The target, a CheW-like domain-containing protein from an unclassified Oleiphilus (possibly a single domain of it): MSGEVAHSFEALRNLAKKSAQFAVGLPAQDEAVEYFSGIGFSFAGLQLVAELGTVAELLDVPKYTIIPGVKPWVLGVSNIRGRLIPIIDLARYFGLKTEKARARERRILVVEQGDILSGLMVDSVQGMQHFERSTLKTATTVQIPQSIVSLVDGAFERDERDWLVFDAKRLVSDDQFSRVSLTQN

The starting design, a 69-residue minibinder: SRRAEREPEYERQIARVFLFLFGPQLDQRSPGYWARRYAEFAAAMNADFDEFDRREEEEEERRRRFGFR

Predicted complex (target, then binder):
Amino acid sequence: MSGEVAHSFEALRNLAKKSAQFAVGLPAQDEAVEYFSGIGFSFAGLQLVAELGTVAELLDVPKYTIIPGVKPWVLGVSNIRGRLIPIIDLARYFGLKTEKARARERRILVVEQGDILSGLMVDSVQGMQHFERSTLKTATTVQIPQSIVSLVDGAFERDERDWLVFDAKRLVSDDQFSRVSLTQN
Amino acid sequence: SRRAEREPEYERQIARVFLFLFGPQLDQRSPGYWARRYAEFAAAMNADFDEFDRREEEEEERRRRFGFR
């Protein structure tokens, strides 16, 4: 009951070590698992995620200066630590109702738009979300309003609910997003 | 004054944000109309910057008087 058991254990342990060393190439597949990381947020009853790198900053809703003669979804312009940032009501932009009962939960997602930053006001933020990119699906049972559907790049499922992948860069690059002044015709 | 020495970047931001707000529609009104709108916008943005600057100075003075950081 002696050293033969101990020798067998050491041999098995050494084989496991060698197997791990030979599997270095195979663990590269585990190390190559690509993740989608992004900011989870909500507006108009939708649960969404914007990829990390498209959101520069998360802010509380700031004080802003109202600008006459612009679309109602442009709330105003704010000076945030020396940066001038237009504040955009995202739900209003898409023609959707905001949830008034959650006003204190509203936040600003700051997104780069060419030479400026834009602040997208949302109803709430759920924080950082991480998904395996391979689990991205192009079909979802969530009813997506027509005004948003072209900006949804797919969905990730978590806890039997879908997180809609929202393309904030495409939003702020859209010509319609840049037509903020009221038409004078 | 401090307004006359305002950072060139802030003045560029005023112009960039103005162009975001009104750039696509500039041809719908006279240049004189837009010159007035720009002057009003810039005055408002500079007033906001002066208010920010004043708060910074008051905070710094408070720190000096009480030894805060």
């Amino acid at each position: 009951m002696s050293g033969e058991v101990a020798h067998s254990f050491e041999a098995l342990r050494n084989l496991a070590k060698k197997s791990a060393q030979f599997a270095v190439g195979l663990p590269a597949q585990d190390e190559a698992v690509e993740y989608f990381s992004g900011i989870g947020f909500s507006f108009a009853g939708l649960q969404l995620v914007a990829e990390l790198g498209t959101v520069a900053e998360l802010l509380d809703v700031p004080k802003y200066t109202i600008i006459p003669g612009v679309k109602p979804w442009v709330l105003g312009v704010s000076n945030i630590r020396g940066r001038l940032i237009p504040i955009i009501d995202l739900a209003r932009y898409f023609g959707l109702k905001t949830e008034k009962a959650r006003a204190r939960e509203r936040r600003i997602l700051v997104v780069e738009q060419g030479d400026i930053l834009s602040g997208l006001m949302v109803d709430s933020v759920q924080g950082m979300q991480h998904f395996e990119r391979s689990t991205l699906k192009t079909a979802t049972t969530v009813q997506i309003p027509q005004s948003i559907v072209s900006l949804v790049d797919g969905a990730f499922e978590r806890d039997e609910r879908d997180w809609l992948v929202f393309d904030a860069k495409r939003l702020v690059s859209d010509d319609q997003f840049s037509r903020v002044s009221l038409t004078q015709n | 004054s401090r307004r006359a020495e305002r950072e060139p970047e802030y003045e560029r931001q005023i112009a960039r944000v103005f162009l975001f707000l009104f750039g696509p529609q500039l041809d719908q009104r006279s240049p004189g109309y837009w010159a007035r709108r720009y002057a009003e916008f810039a005055a408002a943005m500079n007033a906001d910057f002066d208010e920010f600057d004043r708060r910074e100075e008051e905070e710094e003075e408070r720190r000096r008087r009480f030894g805060f950081r």

The site centred on a hydrophobic surface formed by target Ile67, Val77, Leu84 and Pro86. Two binder helices covered it, and the loop between them lay beside the target's C-terminal tail. Below, residues numbered 63 or higher belong to the target, and all others to the binder. All structures and changes in binding were computed, and none was measured.

## Mutant 1: P24A and D48Y

Binder Pro24, in the loop, grazed target Ser178, while Asp48 in helix 2 hydrogen-bonded to Thr65. With P24A and D48Y, predicted binding improved, and this mutant became the current lead. Ala24 rested against Arg179, Tyr48 against Thr65, Ser78 and Asn79, and neighbouring Phe49 joined the interface. The added packing may have helped, but neither edit could be credited alone.

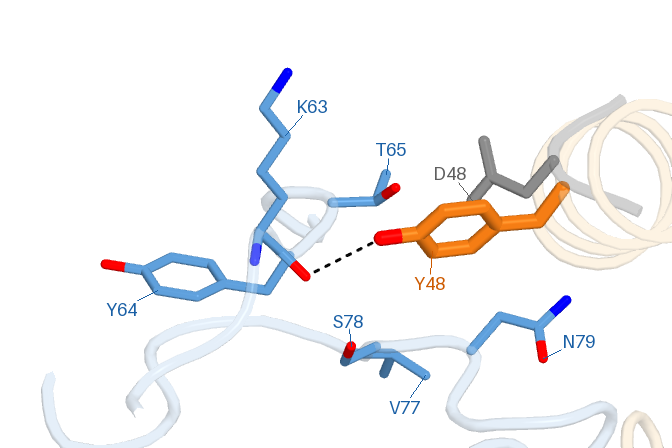
D48Y near target Thr65, Ser78 and Asn79, with the old side chain gray, the new one orange and target residues blue. Throughout, dashed lines are the polar contacts of just the one model drawn; the text follows the consensus of the predictions, so the two can differ.

## Mutant 2: M45T

M45T shortened a helix 2 side chain spanning target Thr65, Val77 and Leu84. The modelled interface deteriorated sharply. Threonine retained only Leu84, probably lacking the reach to cover this largely nonpolar patch.

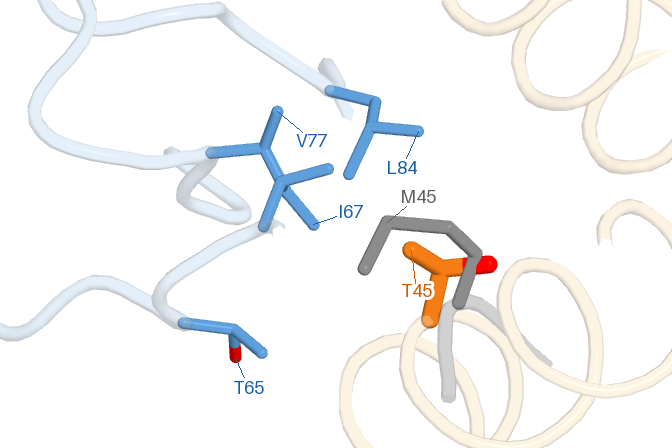
M45T with target Thr65, Val77 and Leu84.

## Mutant 3: L21I

L21I altered a helix 1 leucine touching target Ile67 and Val70. Predicted binding was reduced. Isoleucine met Val180 instead, suggesting that branching nearer the backbone fitted less well despite similar hydrophobicity.

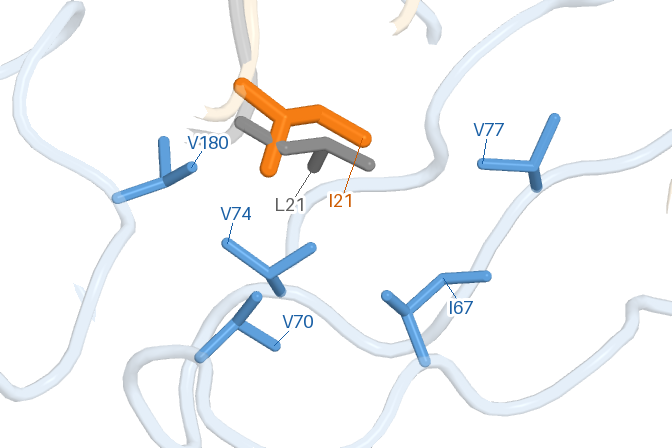
L21I among target Ile67, Val70 and Val180.

## Mutant 4: F20Q

F20Q replaced a helix 1 ring nestled among target residues including Pro86, Ile116 and Phe177. The modelled interface improved, and the edit was carried forward. In a shifted pose, Gln20 still touched Ile116 and hydrogen-bonded to Ser118 and the Leu117 backbone, while its own backbone bonded to Ser178. Satisfying these polar groups apparently outweighed the lost aromatic packing.

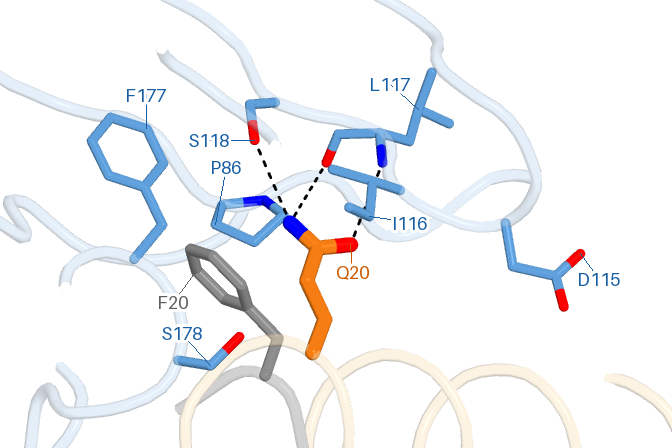
F20Q with target Ile116, Leu117, Ser118 and Ser178.

## Mutant 5: V17Q and Q20E

V17Q changed a helix 1 valine lying on target Leu84 and Pro86, and Q20E changed the amide bonded to Leu117 and Ser118. Predicted binding was greatly reduced, and the binder could not be placed reliably. Burying either a polar group or a charge could have been responsible.

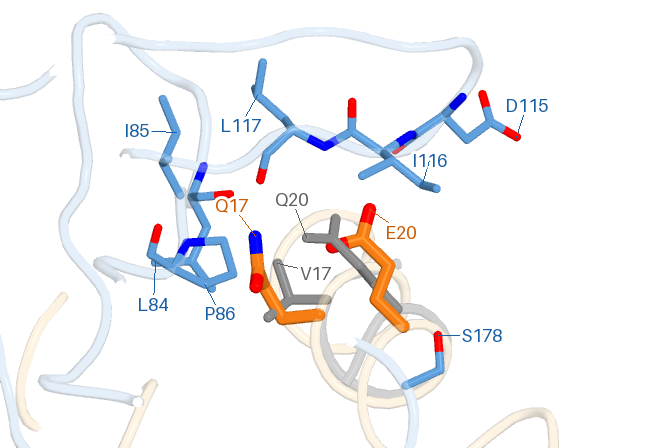
V17Q and Q20E, laid onto the earlier design's pose, near target Leu84, Pro86 and Leu117.

## Mutant 6: L19H and Q20D

L19H replaced a helix 1 residue that only brushed target Ser178, while Q20D replaced the partner of Leu117 and Ser118. The modelled interface deteriorated severely, leaving no dependable pose. Aspartate is shorter than glutamine and lacks its hydrogen-bond donor, a plausible cause, although His19 may have contributed.

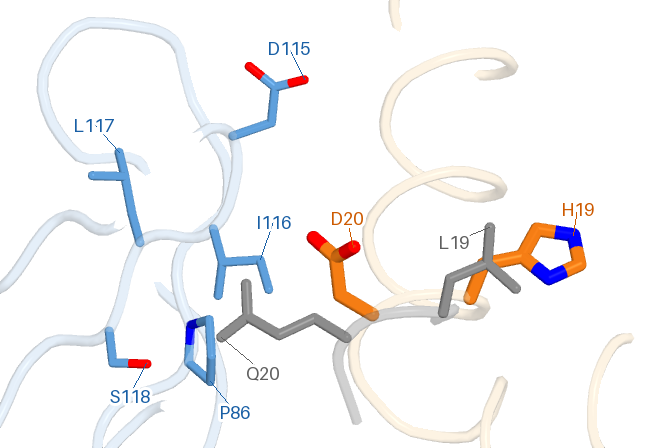
L19H and Q20D near target Ile116, Leu117 and Ser118.

## Mutant 7: Q20L

Q20L alone made the side chain facing target Leu117 and Ser118 nonpolar. A large reduction in predicted binding followed. Leucine contacted Pro86 and Ile116 and kept the backbone bond to Ser178, which pointed to glutamine's side-chain hydrogen bonds as the important loss.

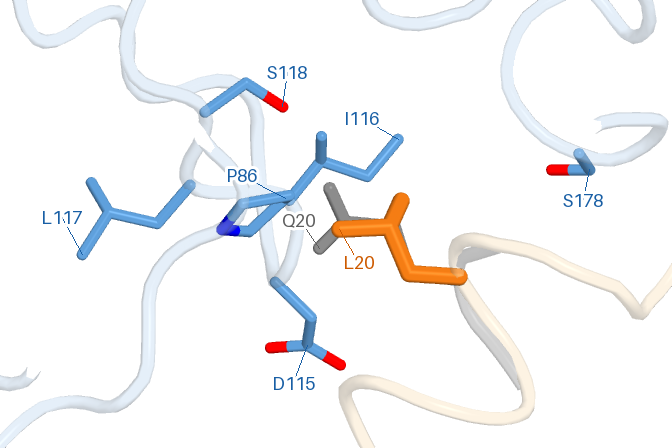
Q20L with target Pro86, Ile116 and Ser118.

## Mutant 8: Q13Y

Binder Gln13, in helix 1, hydrogen-bonded to the backbone of target Leu84. After Q13Y, predicted binding was much reduced. No trustworthy pose emerged, but a bulky ring probably could not reproduce the amide's close approach to the strand.

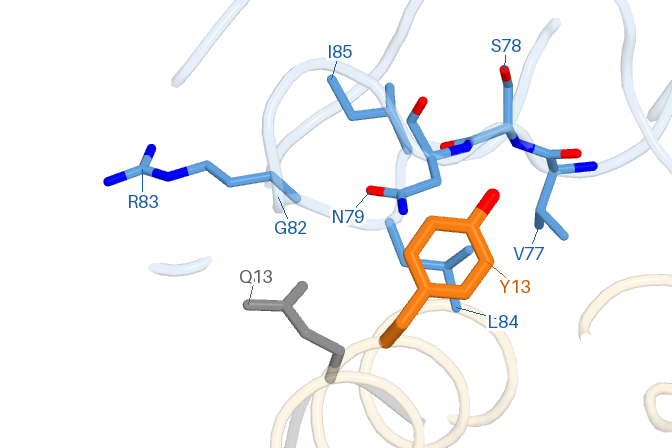
Q13Y, laid onto the earlier design's pose, near target Gly82, Arg83 and Leu84.

## Mutant 9: Y48E

Y48E removed the ring lying across target Thr65, Ser78, Asn79 and Leu84. The modelled interface improved, making this the current lead. Glu48 restored the Thr65 hydrogen bond once made by aspartate, while binder Gln13 regained Gly82 and Val17 regained Val77. A flexible polar residue here may have let helix 1 settle better.

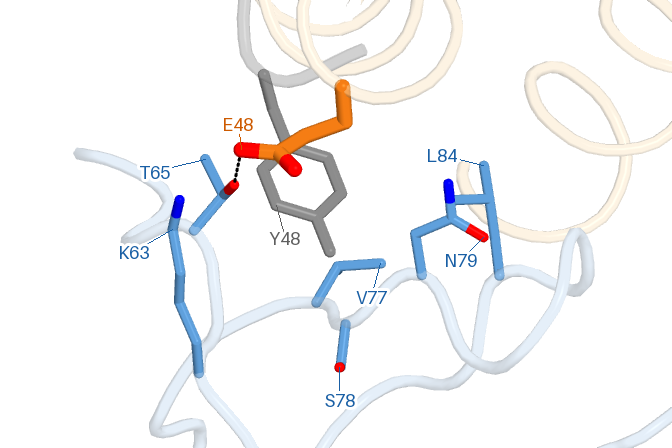
Y48E near target Lys63, Thr65 and Asn79.

## Mutant 10: Q25D and R29G

In the binder loop, Gln25 hydrogen-bonded to the backbone of target Val180 and Ser181, whereas Arg29 scarcely reached Gln184. Q25D with R29G left predicted binding essentially unchanged, and neither edit was kept. Asp25 preserved the glutamine's contacts, and Gly29 made no lasting ones, so the arginine seemed dispensable.

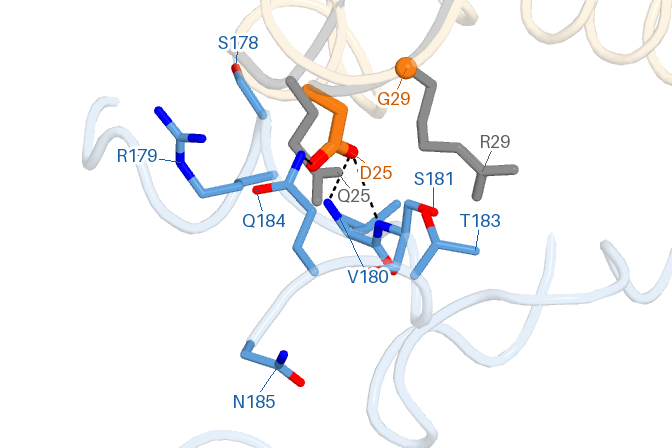
Q25D and R29G beside target Val180, Ser181 and Gln184.

## Mutant 11: A24M and R37A

A24M enlarged the loop residue against target Ser178 and Arg179; R37A truncated a helix 2 arginine bonded to Ser181 and the backbone of Pro68 and Gly69. The modelled interface deteriorated. Met24 reached Asp175 but lost alanine's backbone bonds, and Ala37 had no stable partner. Either loss could have loosened the hold on the tail.

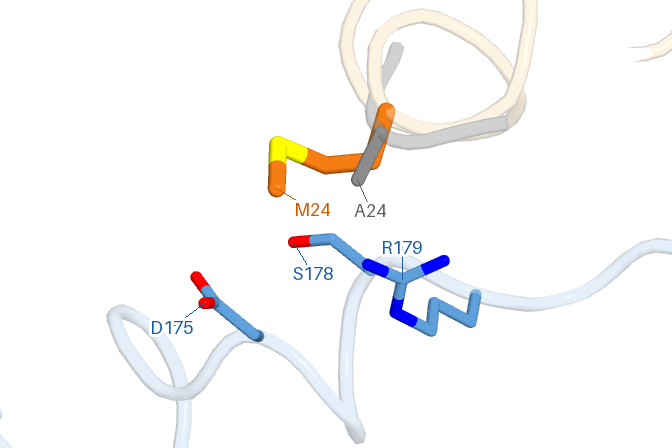
A24M with target Asp175, Ser178 and Arg179.

## Mutant 12: L21K

In the current lead, Leu21 sat against target Pro86 and Val180, its backbone paired with the tail. L21K reduced predicted binding drastically. The pose became uncertain, probably because a charge was costly in these hydrophobic surroundings.

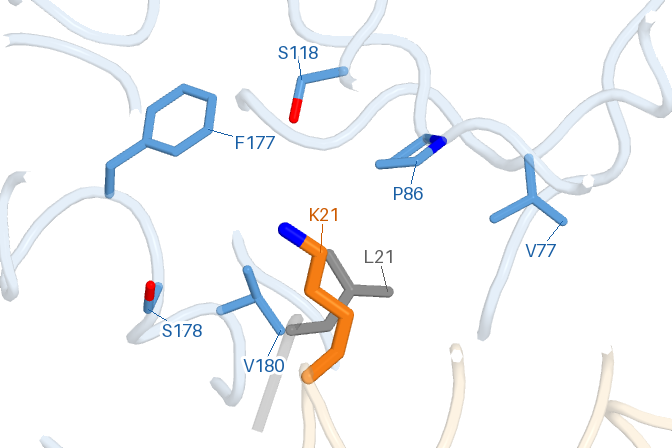
L21K among target Pro86, Phe177 and Val180.

## Mutant 13: Q25I and R37Q

Q25I and R37Q replaced side chains that both hydrogen-bonded to the target's tail, with Arg37 also bridging to Pro68 and Gly69. Predicted binding was reduced. Ile25 merely touched Ser181, and Gln37 made no persistent contact. Lost hydrogen bonds were the likely cause, though the edits' effects could not be separated.

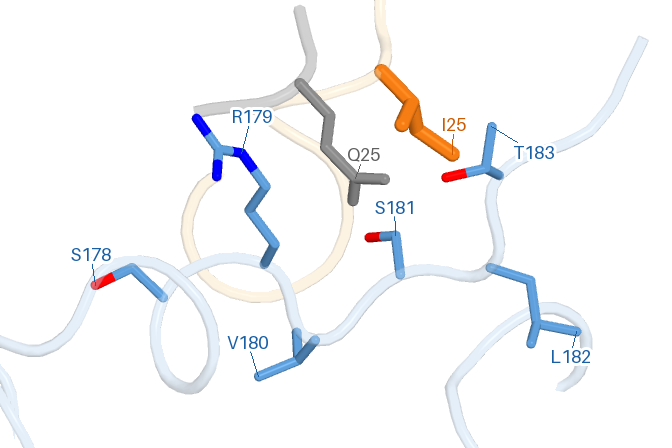
Q25I beside target Arg179, Val180 and Ser181.

## Mutant 14: F22Q and F52Y

Binder Phe22 in helix 1 contacted target Val70, Val180 and Ser181, and Phe52 in helix 2 covered Asn79, Arg81 and Gly82. With F22Q and F52Y, the modelled interface deteriorated. Gln22 traded its packing for a hydrogen bond to Ser181, while Tyr52 kept its contacts and bonded to the Arg81 backbone. Losing the Phe22 ring was a plausible but untested explanation.

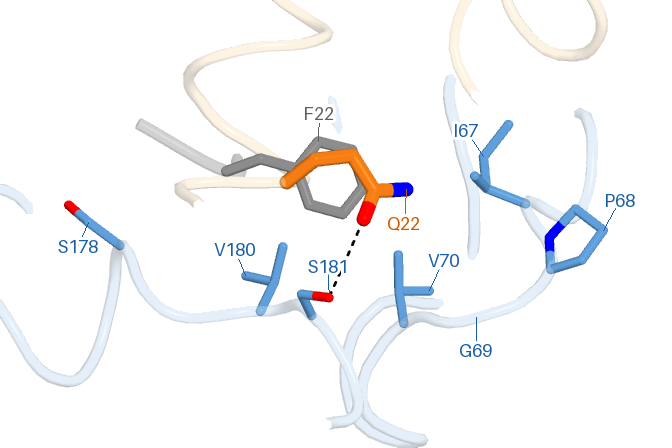
F22Q with target Val70, Val180 and Ser181.

## Mutant 15: F49M

F49M replaced the helix 2 ring resting on target Asn79, Gly82 and Leu84. The result was reduced predicted binding. Methionine only skimmed Asn79, suggesting that this surface suited a broad, flat side chain.

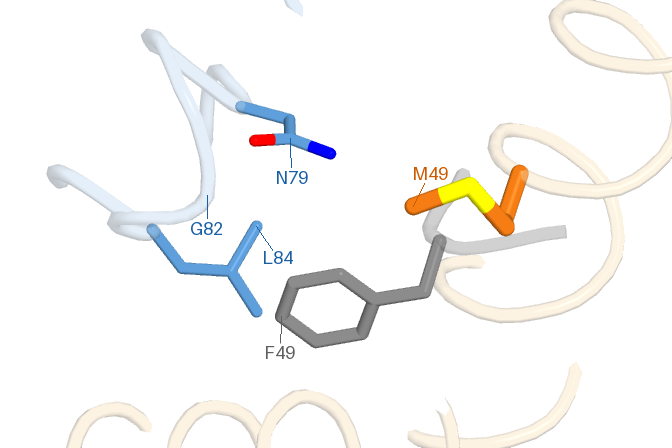
F49M with target Asn79, Gly82 and Leu84.

## Mutant 16: R16N

R16N shortened a helix 1 residue that touched target Asp115 and bonded to the Leu84 backbone. Predicted binding was about the same, and the current lead stood. Asn16 found no consistent partner, implying that the arginine's contacts added little overall.

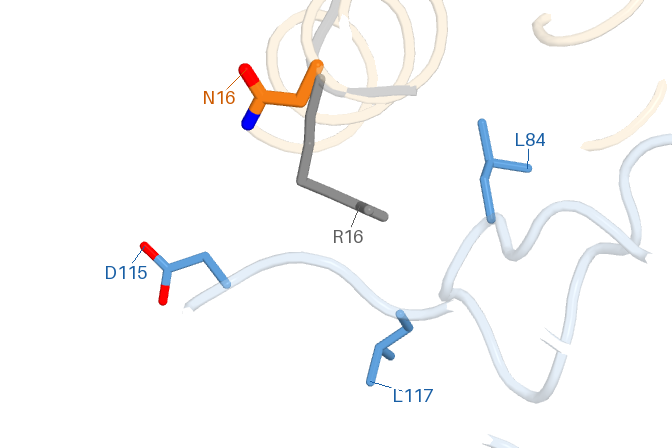
R16N near target Leu84, Asp115 and Leu117.

## Mutant 17: Q25M and F49L

Q25M removed the amide bonded to target Val180 and Ser181, and F49L the ring over Asn79, Gly82 and Leu84. The modelled interface deteriorated greatly. Met25 touched only Ser181 and Leu49 only Leu84, so losses at separate parts of the site may have compounded.

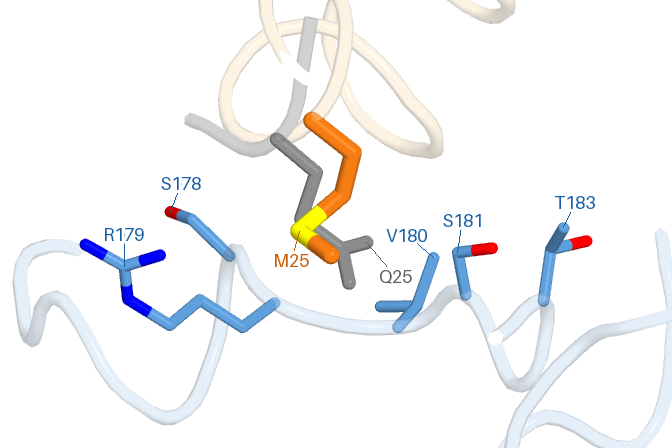
Q25M beside target Arg179, Val180 and Ser181.

## The final design

The best design overall was mutant 9: SRRAEREPEYERQIARVFLQLFGAQLDQRSPGYWARRYAEFAAAMNAEFDEFDRREEEEEERRRRFGFR

It differed from the start by F20Q, P24A and D48E. Its predicted binding was greatly improved, and its interface was modelled with confidence.

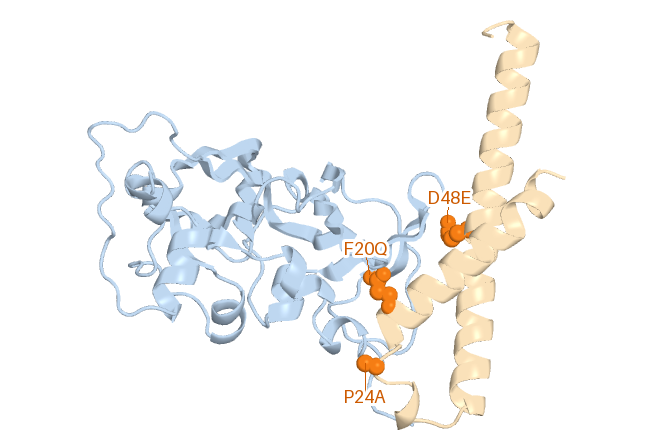
The final complex, with the target pale blue, the binder pale orange and side chains that differ from the start as orange spheres.

The predictions favoured a binder that covered the target's nonpolar surface with Val17, Leu21, Phe22, Met45 and Phe49. Single edits supported leucine at 21, a long nonpolar chain at 45 and an aromatic ring at 49. Around this core, they favoured neutral amides at 13 and 20, bonded to the target's strands, and glutamate over tyrosine at 48. Paired edits suggested, less firmly, a small residue at 24, a hydrogen-bonding one at 25 and arginine at 37, whereas positions 16 and 29 appeared tolerant. The changes to avoid, by these predictions, were charge at 21 and probably 20, smaller side chains in the core, and hydrophobic replacements for the amides that engaged the target's backbone.